Interviewer: What is the target?

Designer: Intraflagellar transport protein 122 homolog, or possibly just one domain of it. The binder is a nanobody. All structures and changes in binding here are computed predictions, not measurements.

Interviewer: The target sequence is: MRAVKLWVDNVRDKDQNPQCIYDLAFHPEGKLLIVTAGSRVLVYDSSDGRVQQTLKGHRDLVYCLSYTRDGSRFASGGADKTVIIWDAESGEGVLKYTHNDSIQCLAYSPVSQLLLSCTSSDIG

The starting nanobody, numbered sequentially rather than by an antibody scheme, is: QVQLQESGGGLVQAGGSLRLSCAASGSPVSKYFNTWYRQAPGKQREWVATMNSKGTILYASSVEGRFTLSRDNAKNTVYLQMNSLKPEDTAVYYCNLDDFDDDYWGQGTQVTVSS

Backbone model:
Amino acid sequence: MRAVKLWVDNVRDKDQNPQCIYDLAFHPEGKLLIVTAGSRVLVYDSSDGRVQQTLKGHRDLVYCLSYTRDGSRFASGGADKTVIIWDAESGEGVLKYTHNDSIQCLAYSPVSQLLLSCTSSDIG
Amino acid sequence: QVQLQESGGGLVQAGGSLRLSCAASGSPVSKYFNTWYRQAPGKQREWVATMNSKGTILYASSVEGRFTLSRDNAKNTVYLQMNSLKPEDTAVYYCNLDDFDDDYWGQGTQVTVSS
Repeated sequence: MRAVKLWVDNVRDKDQNPQCIYDLAFHPEGKLLIVTAGSRVLVYDSSDGRVQQTLKGHRDLVYCLSYTRDGSRFASGGADKTVIIWDAESGEGVLKYTHNDSIQCLAYSPVSQLLLSCTSSDIG
Repeated sequence: QVQLQESGGGLVQAGGSLRLSCAASGSPVSKYFNTWYRQAPGKQREWVATMNSKGTILYASSVEGRFTLSRDNAKNTVYLQMNSLKPEDTAVYYCNLDDFDDDYWGQGTQVTVSS
């Protein structure tokens, strides 16, 4: 079996440099794709690659994303040590809180609304 | 110019309760994420609980079931009800308001839980 190219987007920062992508996640029903892009989260239509929303709230690089099982919410975290929980439909920040160090990964429980966040133990 | 004043800290025996208050001036608390953090001596600041503008609340696992976050919009005050206190809850507790653009901090209130 071979992958079939549906669409491509070249993500750039404001200076037109290529933007490193640290994480991506499909909505559980597959219609949306969220992607880290610097301090932003981009929400794509998965069928045609159009950016539906650009979510701003982080003050530094976003490293990780996770959807809830039902797709109603997702979490983002990164170098600003902050976890933001977003309403997936509206793009509104629902909750925000800060840990002691960068958020390296996130995972929602597949059976509950519990969120696990992992931070770096390397404080310097 | 938002200003925050925490109160309600003190000395309490293990198993006891305290209610912390964070009175705000200069802007409605309902505009912000309302968060409590704490910092024990020699340790890093630790997140305790957060409430958004619509009243959705999340707690740290170490306090869930024992602490309750609430607010009174008419008094422009955020509360942290702390029940079943343990010596490990001893810390300076800080109130924080944050709206993505600006964040504001109180000066902290000391909570000491004796065994």

Where does it sit?

Designer: Mainly along the target's strand from Val94 to Thr98, reaching nearby Ile84 and loop residues such as Arg59 and Asn100. The strand offers hydrophobic side chains, backbone groups for hydrogen bonding, and positively charged Lys96. All three of the nanobody's CDR loops touch the target, as does its framework.

Interviewer: Take Leu58→Ile, in the binder's CDR2. True or false: this candidate and the starting design are predicted to bind about equally.

Designer: False; it is predicted to bind worse. Leu58 rests against the target's Leu95, while the isoleucine version has no reliable placement. Isoleucine is just as hydrophobic but branches nearer the backbone, so shape may matter here.

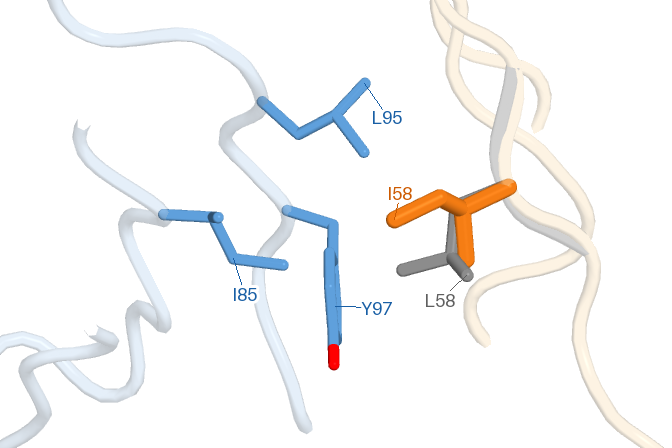
Leu58→Ile near the target's Ile85, Leu95 and Tyr97, overlaid on the earlier pose, with the old side chain gray, the new one orange and target residues blue. Only one of the repeated predictions is pictured each time, with dashes for its possible hydrogen bonds; the text goes by what most predictions agree on, which may be fewer bonds.

Interviewer: How would you tag Thr50→Asp/Leu58→Tyr/Asp102→Tyr: better, worse or tie?

Designer: Worse, by prediction, with no dependable pose. The binder's Thr50, in CDR2, grazes the target's Leu95, Lys96 and Tyr97, and Asp102, in CDR3, grazes Arg59. Aspartate at 50 could put a charge against hydrophobic surface, but the three effects can't be separated.

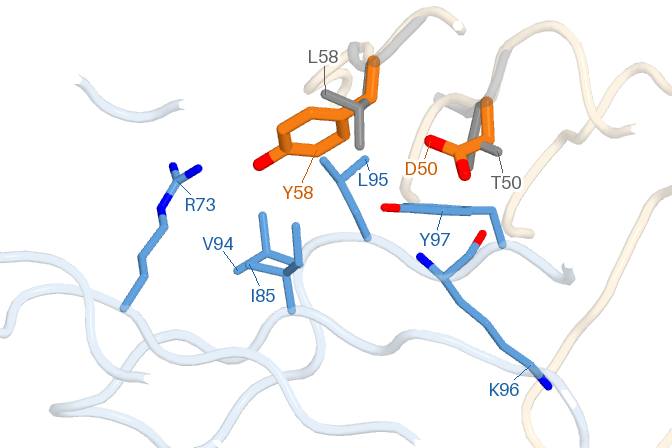
Leu58→Tyr and Thr50→Asp, overlaid on the earlier pose near the target's Arg73, Leu95 and Tyr97.

Interviewer: Were the binder to carry Thr50→Ser, how would it fare?

Designer: Likely worse than the running best, still the starting design. Serine keeps the hydroxyl and drops a methyl group, and the binder no longer docks convincingly. Perhaps that methyl fills a small space beside the strand, light as the contact is.

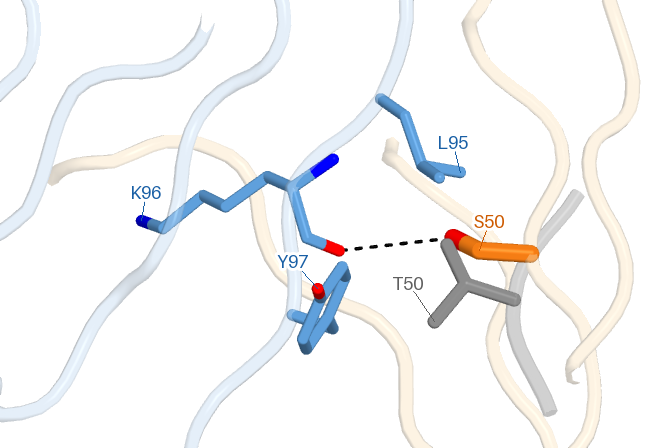
Thr50→Ser beside the target's Leu95, Lys96 and Tyr97.

Interviewer: What happens to binding with Asn52→Asp/Thr56→Asn, both in CDR2?

Designer: It likely goes down. The binder's Asn52 hydrogen-bonds to the backbone of the target's Val94, and both it and Thr56 lie against that valine. No clear pose replaces this. Aspartate lacks asparagine's side-chain hydrogen-bond donor, and asparagine lacks threonine's methyl, so either could be responsible.

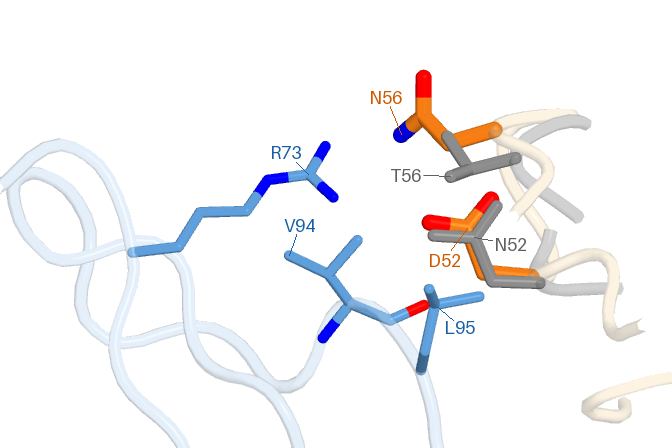
Asn52→Asp/Thr56→Asn near the target's Arg73, Val94 and Leu95.

Interviewer: True or false: Thr50→Arg leaves predicted binding about the same.

Designer: False; the prediction is worse, and the placement uncertain. Arginine is long and charged, and may not fit where threonine skims the target's Leu95 to Tyr97. Since smaller serine also loses, position 50 seems to need something close to threonine's shape.

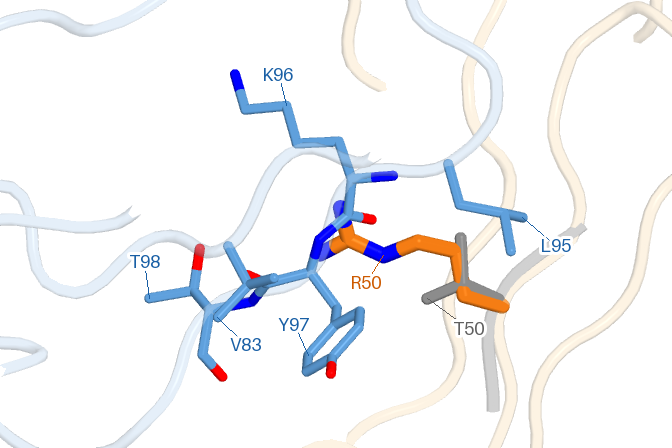
Thr50→Arg, overlaid on the earlier pose near the target's Leu95, Lys96 and Tyr97.

Interviewer: Better, worse or tie for Leu58→Phe/Phe100→Trp?

Designer: Better in the prediction, and it becomes the running best. The binder's Phe58 keeps the contact with the target's Leu95 and adds Arg73 and Val94. In CDR3, Trp100 keeps Gly57, Ile84 and Lys96 and adds Gly93, though Phe100's backbone hydrogen bond to Arg59 is gone. Both larger side chains reach more of the target, so this candidate alone can't assign the credit.

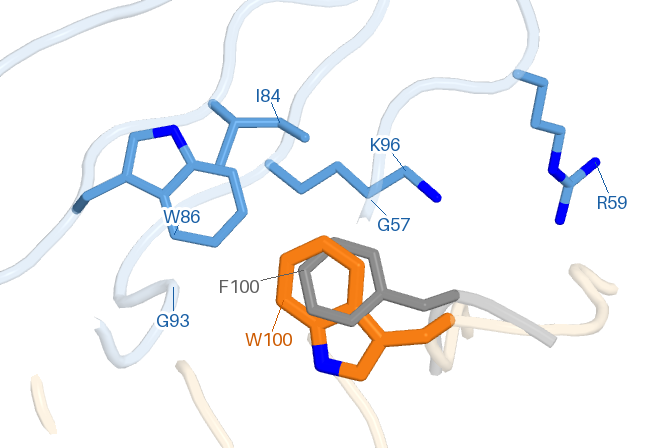
Phe100→Trp among the target's Gly57, Arg59, Ile84, Gly93 and Lys96.

Interviewer: How would that design fare with Thr50→Arg/Asp98→Ile/Asp102→Asn?

Designer: Likely far worse, with no trustworthy pose. The binder's Thr50 now sits against the target's Leu95, and arginine there has already lost once. Isoleucine can't replace the salt bridge from Asp98, in CDR3, to the target's Lys96, and asparagine removes a negative charge near Arg59. All three may contribute.

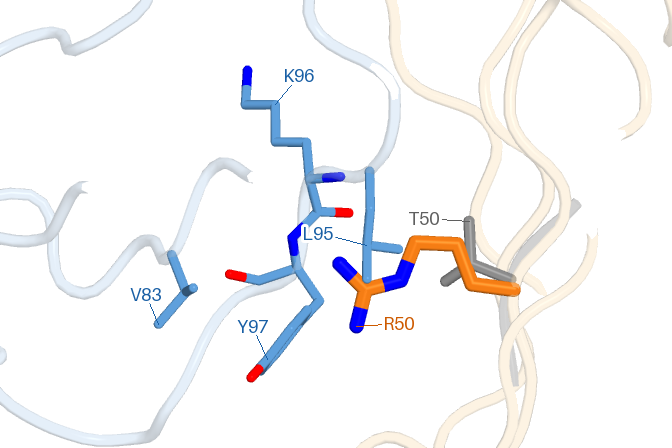
Thr50→Arg, overlaid on the earlier pose near the target's Val83, Leu95, Lys96 and Tyr97.

Interviewer: What does Phe33→Ile, in CDR1, do to binding?

Designer: It likely drops sharply. The binder's Phe33 lies across the target's Val94, Leu95 and Lys96, and with isoleucine the prediction finds no settled arrangement. The smaller, branched side chain presumably can't cover that stretch in this design.

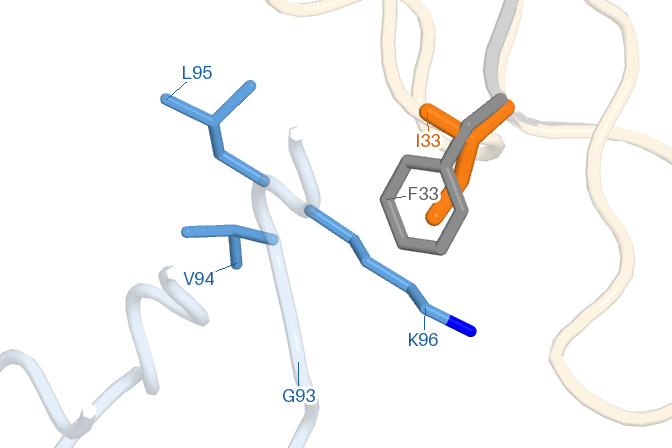
Phe33→Ile, overlaid on the earlier pose along the target's Gly93 to Lys96.

Interviewer: True or false: Pro28→Ser/Phe33→Ile is predicted to match the running best.

Designer: False; it is predicted to bind far worse, again without a firm pose. The binder's Pro28, also in CDR1, has no consistent target contact. Serine may loosen the loop, but it doesn't make up for the substitution at 33, which causes a large loss on its own.

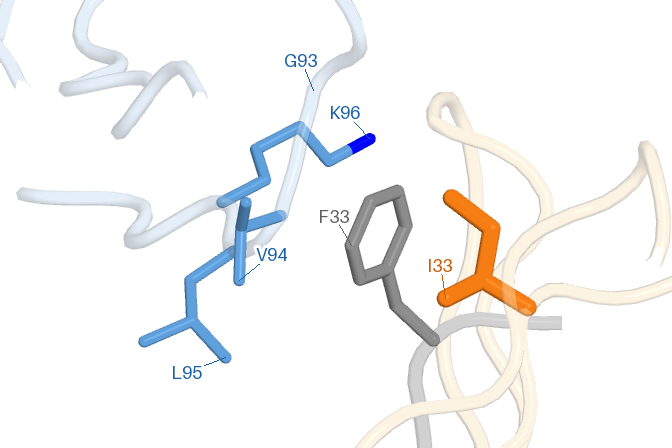
Phe33→Ile beside the target's Gly93, Val94, Leu95 and Lys96.

Interviewer: Which tag goes on Phe58→Leu?

Designer: A predicted tie, so Phe58 stays. Leucine gives up the target's Arg73 and Val94, keeps Leu95 and picks up Tyr97. Elsewhere, the binder's Asn52 gains packing on Val94, while Trp47 loses Leu95 and Lys54 loses packing on Glu92. This candidate is the starting design plus Trp100, which suggests that tryptophan supplies the earlier gain.

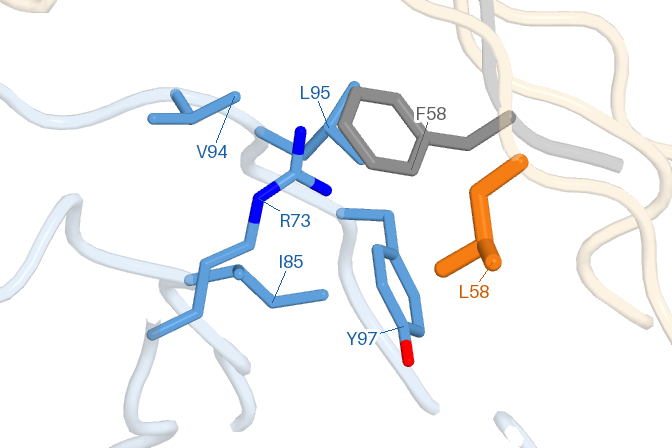
Phe58→Leu near the target's Arg73, Val94, Leu95 and Tyr97.

Interviewer: Suppose the binder carries Phe33→Tyr. How does it compare?

Designer: Likely far worse. One added hydroxyl leaves the binder without a convincing position. Where the ring meets the target's Val94 to Lys96, that group may lack room or a hydrogen-bond partner. Being aromatic is evidently not enough.

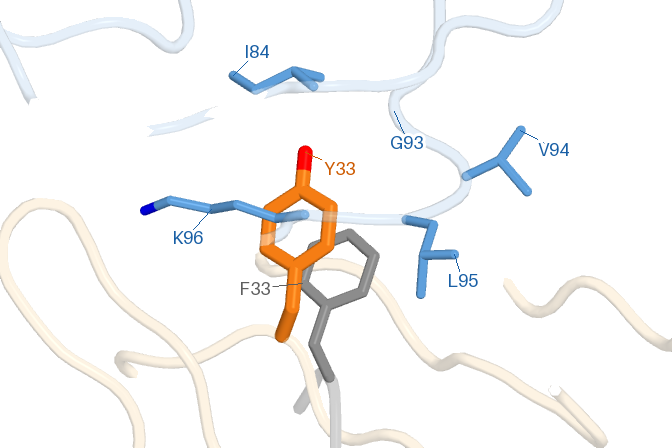
Phe33→Tyr near the target's Ile84 and Gly93 to Lys96.

Interviewer: What happens with Thr35→His/Asn52→Arg/Phe58→His?

Designer: Binding likely falls a long way, and no reliable pose emerges. Histidine adds bulk at 35, in CDR1, where threonine only brushes the target's Lys96. Arginine may be too long to reproduce Asn52's hydrogen bond to Val94, and His58 is more polar than the ring it replaces against Leu95. Their shares are unknown.

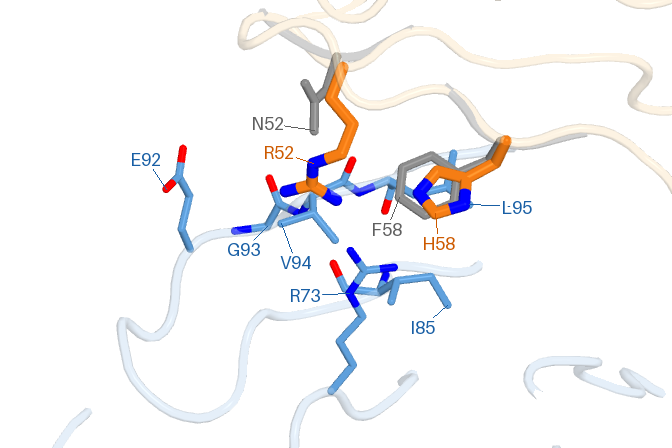
Phe58→His and Asn52→Arg, overlaid on the earlier pose near the target's Arg73, Glu92, Val94 and Leu95.

Interviewer: True or false: Asp103→Gly, in CDR3, is predicted to bind about as well as the running best.

Designer: True, and it isn't carried forward. Aspartate only skims the target's Arg59, and glycine makes no lasting contact. The binder's Asp98 also loses its packing against Lys96, at no evident cost. The charge at 103 seems dispensable.

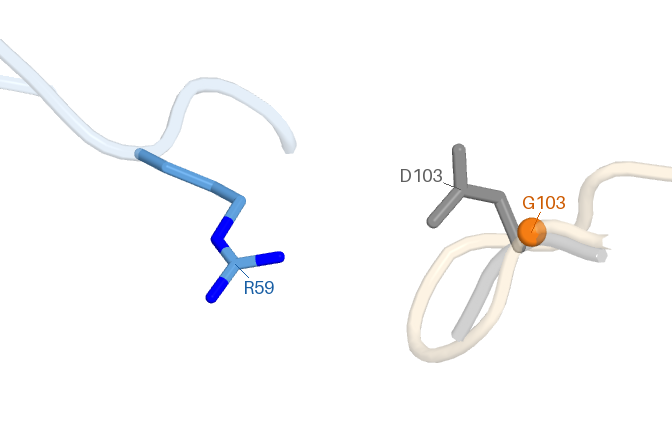
Asp103→Gly near the target's Arg59.

Interviewer: And your tag for Phe58→Asp?

Designer: Worse, by a large predicted margin, with no clear docking. The target's Arg73 might look like a partner for aspartate, but Phe58 also covers Val94 and Leu95. A short, charged side chain probably suits that hydrophobic patch poorly, whereas leucine serves about as well as phenylalanine.

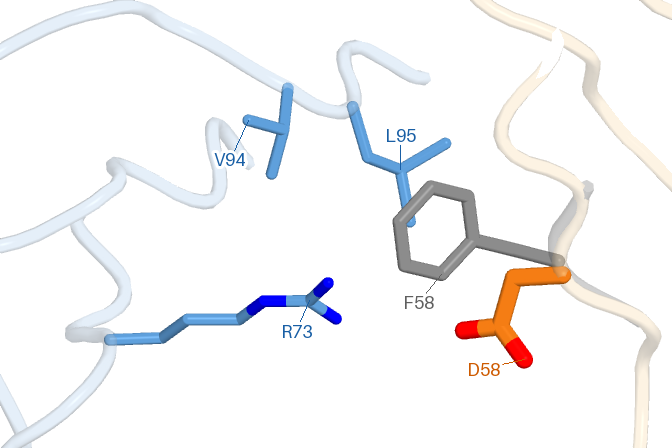
Phe58→Asp, overlaid on the earlier pose near the target's Arg73, Val94 and Leu95.

Interviewer: Were the binder to carry Phe33→Ile/Ile57→Tyr/Phe58→Leu, how would it fare?

Designer: Likely far better, and this becomes the running best. The pose shifts. Ile33 now contacts only the target's Leu95, Leu58 moves onto Tyr97, and Tyr57, in CDR2, brushes Leu95 where isoleucine had no steady contact. The binder's Thr50 gains Tyr97, Asn52 gains Leu95 and Thr56 gains Val94. Trp47 leaves Leu95, and Lys54 loses its packing and salt bridge with Glu92.

Interviewer: How does that square with the single substitutions?

Designer: Alone, Ile33 loses heavily and Leu58 ties, and Tyr57 never appears alone. The combination may let CDR2 settle differently along the strand, in a position that suits isoleucine at 33. No one substitution can claim the gain.

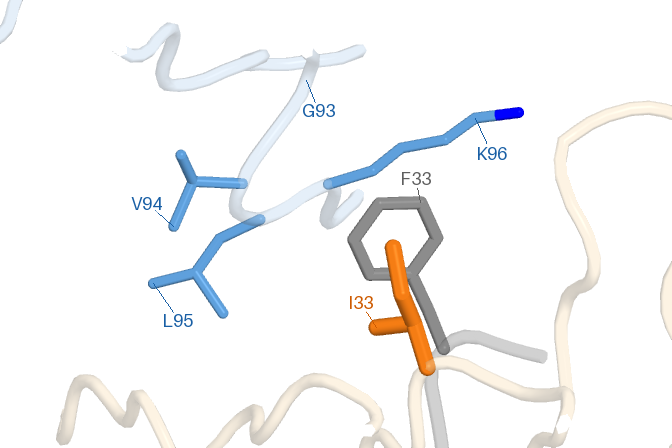
Phe33→Ile against the target's Gly93 to Lys96.

Interviewer: What becomes of binding with Tyr57→Phe/Leu58→Pro/Asp98→Asn?

Designer: It likely goes down steeply, and the pose becomes uncertain. Position 57 loses its hydroxyl. Proline constrains the backbone and replaces the leucine resting on the target's Tyr97, and neutral asparagine can't form Asp98's salt bridge with Lys96. Any of these could matter.

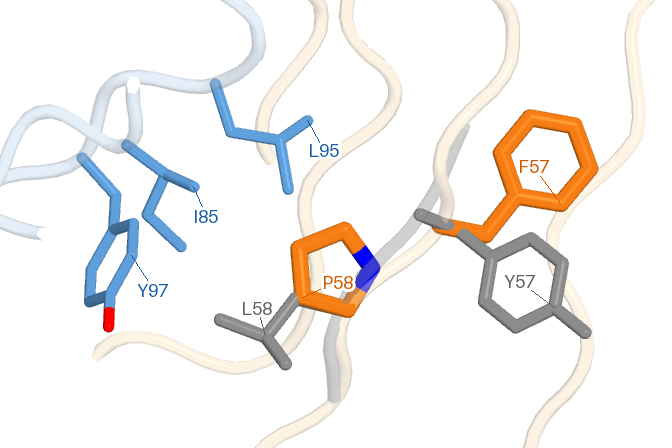
Leu58→Pro and Tyr57→Phe, overlaid on the earlier pose near the target's Ile85, Leu95 and Tyr97.

Interviewer: True or false: Met51→Gly, in CDR2, makes little difference to predicted binding.

Designer: False; it is predicted to bind better and becomes the running best. Both residues only graze the target's Leu95, so the contacts don't explain it. Glycine's flexibility might help the neighbouring residues settle, but that is a guess.

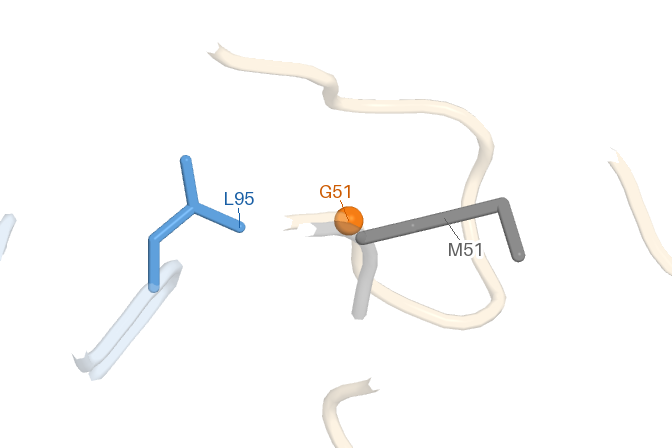
Met51→Gly near the target's Leu95.

Interviewer: Better, worse or tie for Ile33→Thr/Asn52→Arg/Trp100→Phe?

Designer: Far worse in the prediction, with no dependable placement. Threonine is more polar than the isoleucine lying on the target's Leu95. Arginine displaces the asparagine bonded to Val94's backbone, and phenylalanine shrinks the ring spanning Ile84, Gly93, Leu95 and Lys96. Three contact points change at once, so none can be singled out.

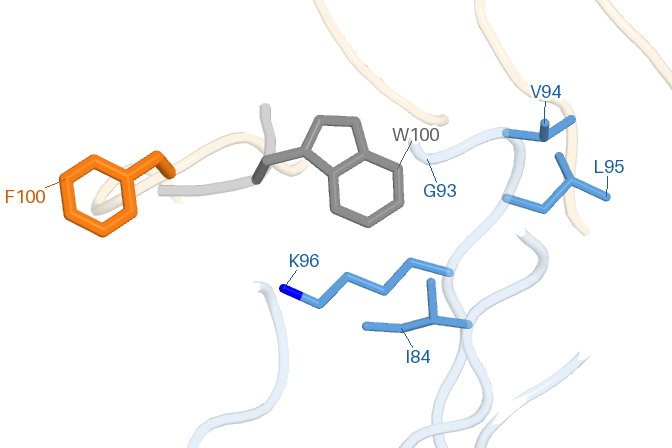
Trp100→Phe, overlaid on the earlier pose near the target's Ile84 and Gly93 to Lys96.

Interviewer: Which design comes out best overall?

Designer: The one carrying Phe33→Ile/Met51→Gly/Ile57→Tyr/Phe100→Trp, with leucine back at 58. It is predicted to bind far better than the start, though its modelled interface is only moderately confident. Its sequence is: QVQLQESGGGLVQAGGSLRLSCAASGSPVSKYINTWYRQAPGKQREWVATGNSKGTYLYASSVEGRFTLSRDNAKNTVYLQMNSLKPEDTAVYYCNLDDWDDDYWGQGTQVTVSS

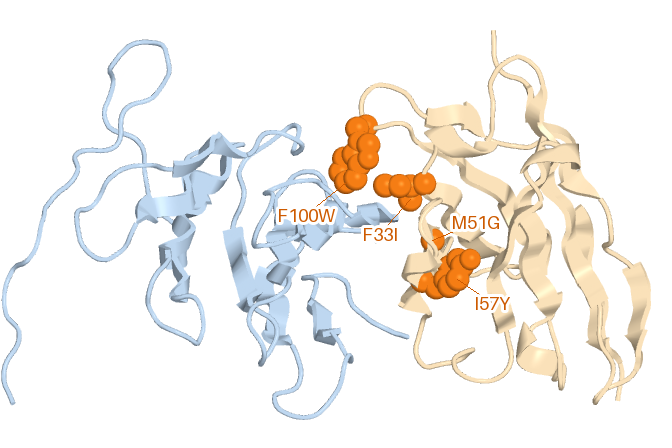
The whole final complex, with the target pale blue, the binder pale orange and side chains that differ from the start as orange spheres.

Interviewer: So what does this target want from a binder?

Designer: The predictions favor close, uncharged packing along its strand. The binder's Ile33, Thr50, Asn52 and Thr56 gather around the target's Leu95, while Trp47, Thr50 and Leu58 meet Tyr97. They favor threonine at 50, leucine or phenylalanine at 58, and tryptophan at 100 to reach Ile84 and Lys96. Ile33 is favored only alongside Tyr57 and Leu58, and Gly51 helps in that setting.

The modelled polar contacts look worth keeping, though none is tested alone. The binder's Asp98 pairs with the target's Lys96, Asn52 and Tyr37 hydrogen-bond to the backbone at Val94 and Thr98, and backbone hydrogen bonds link Arg45 to the target's Asn100 and Asp101 to its Arg59.

The predictions disfavor serine or arginine at 50, aspartate or isoleucine at 58, and tyrosine at 33, at least in the designs where each is tried.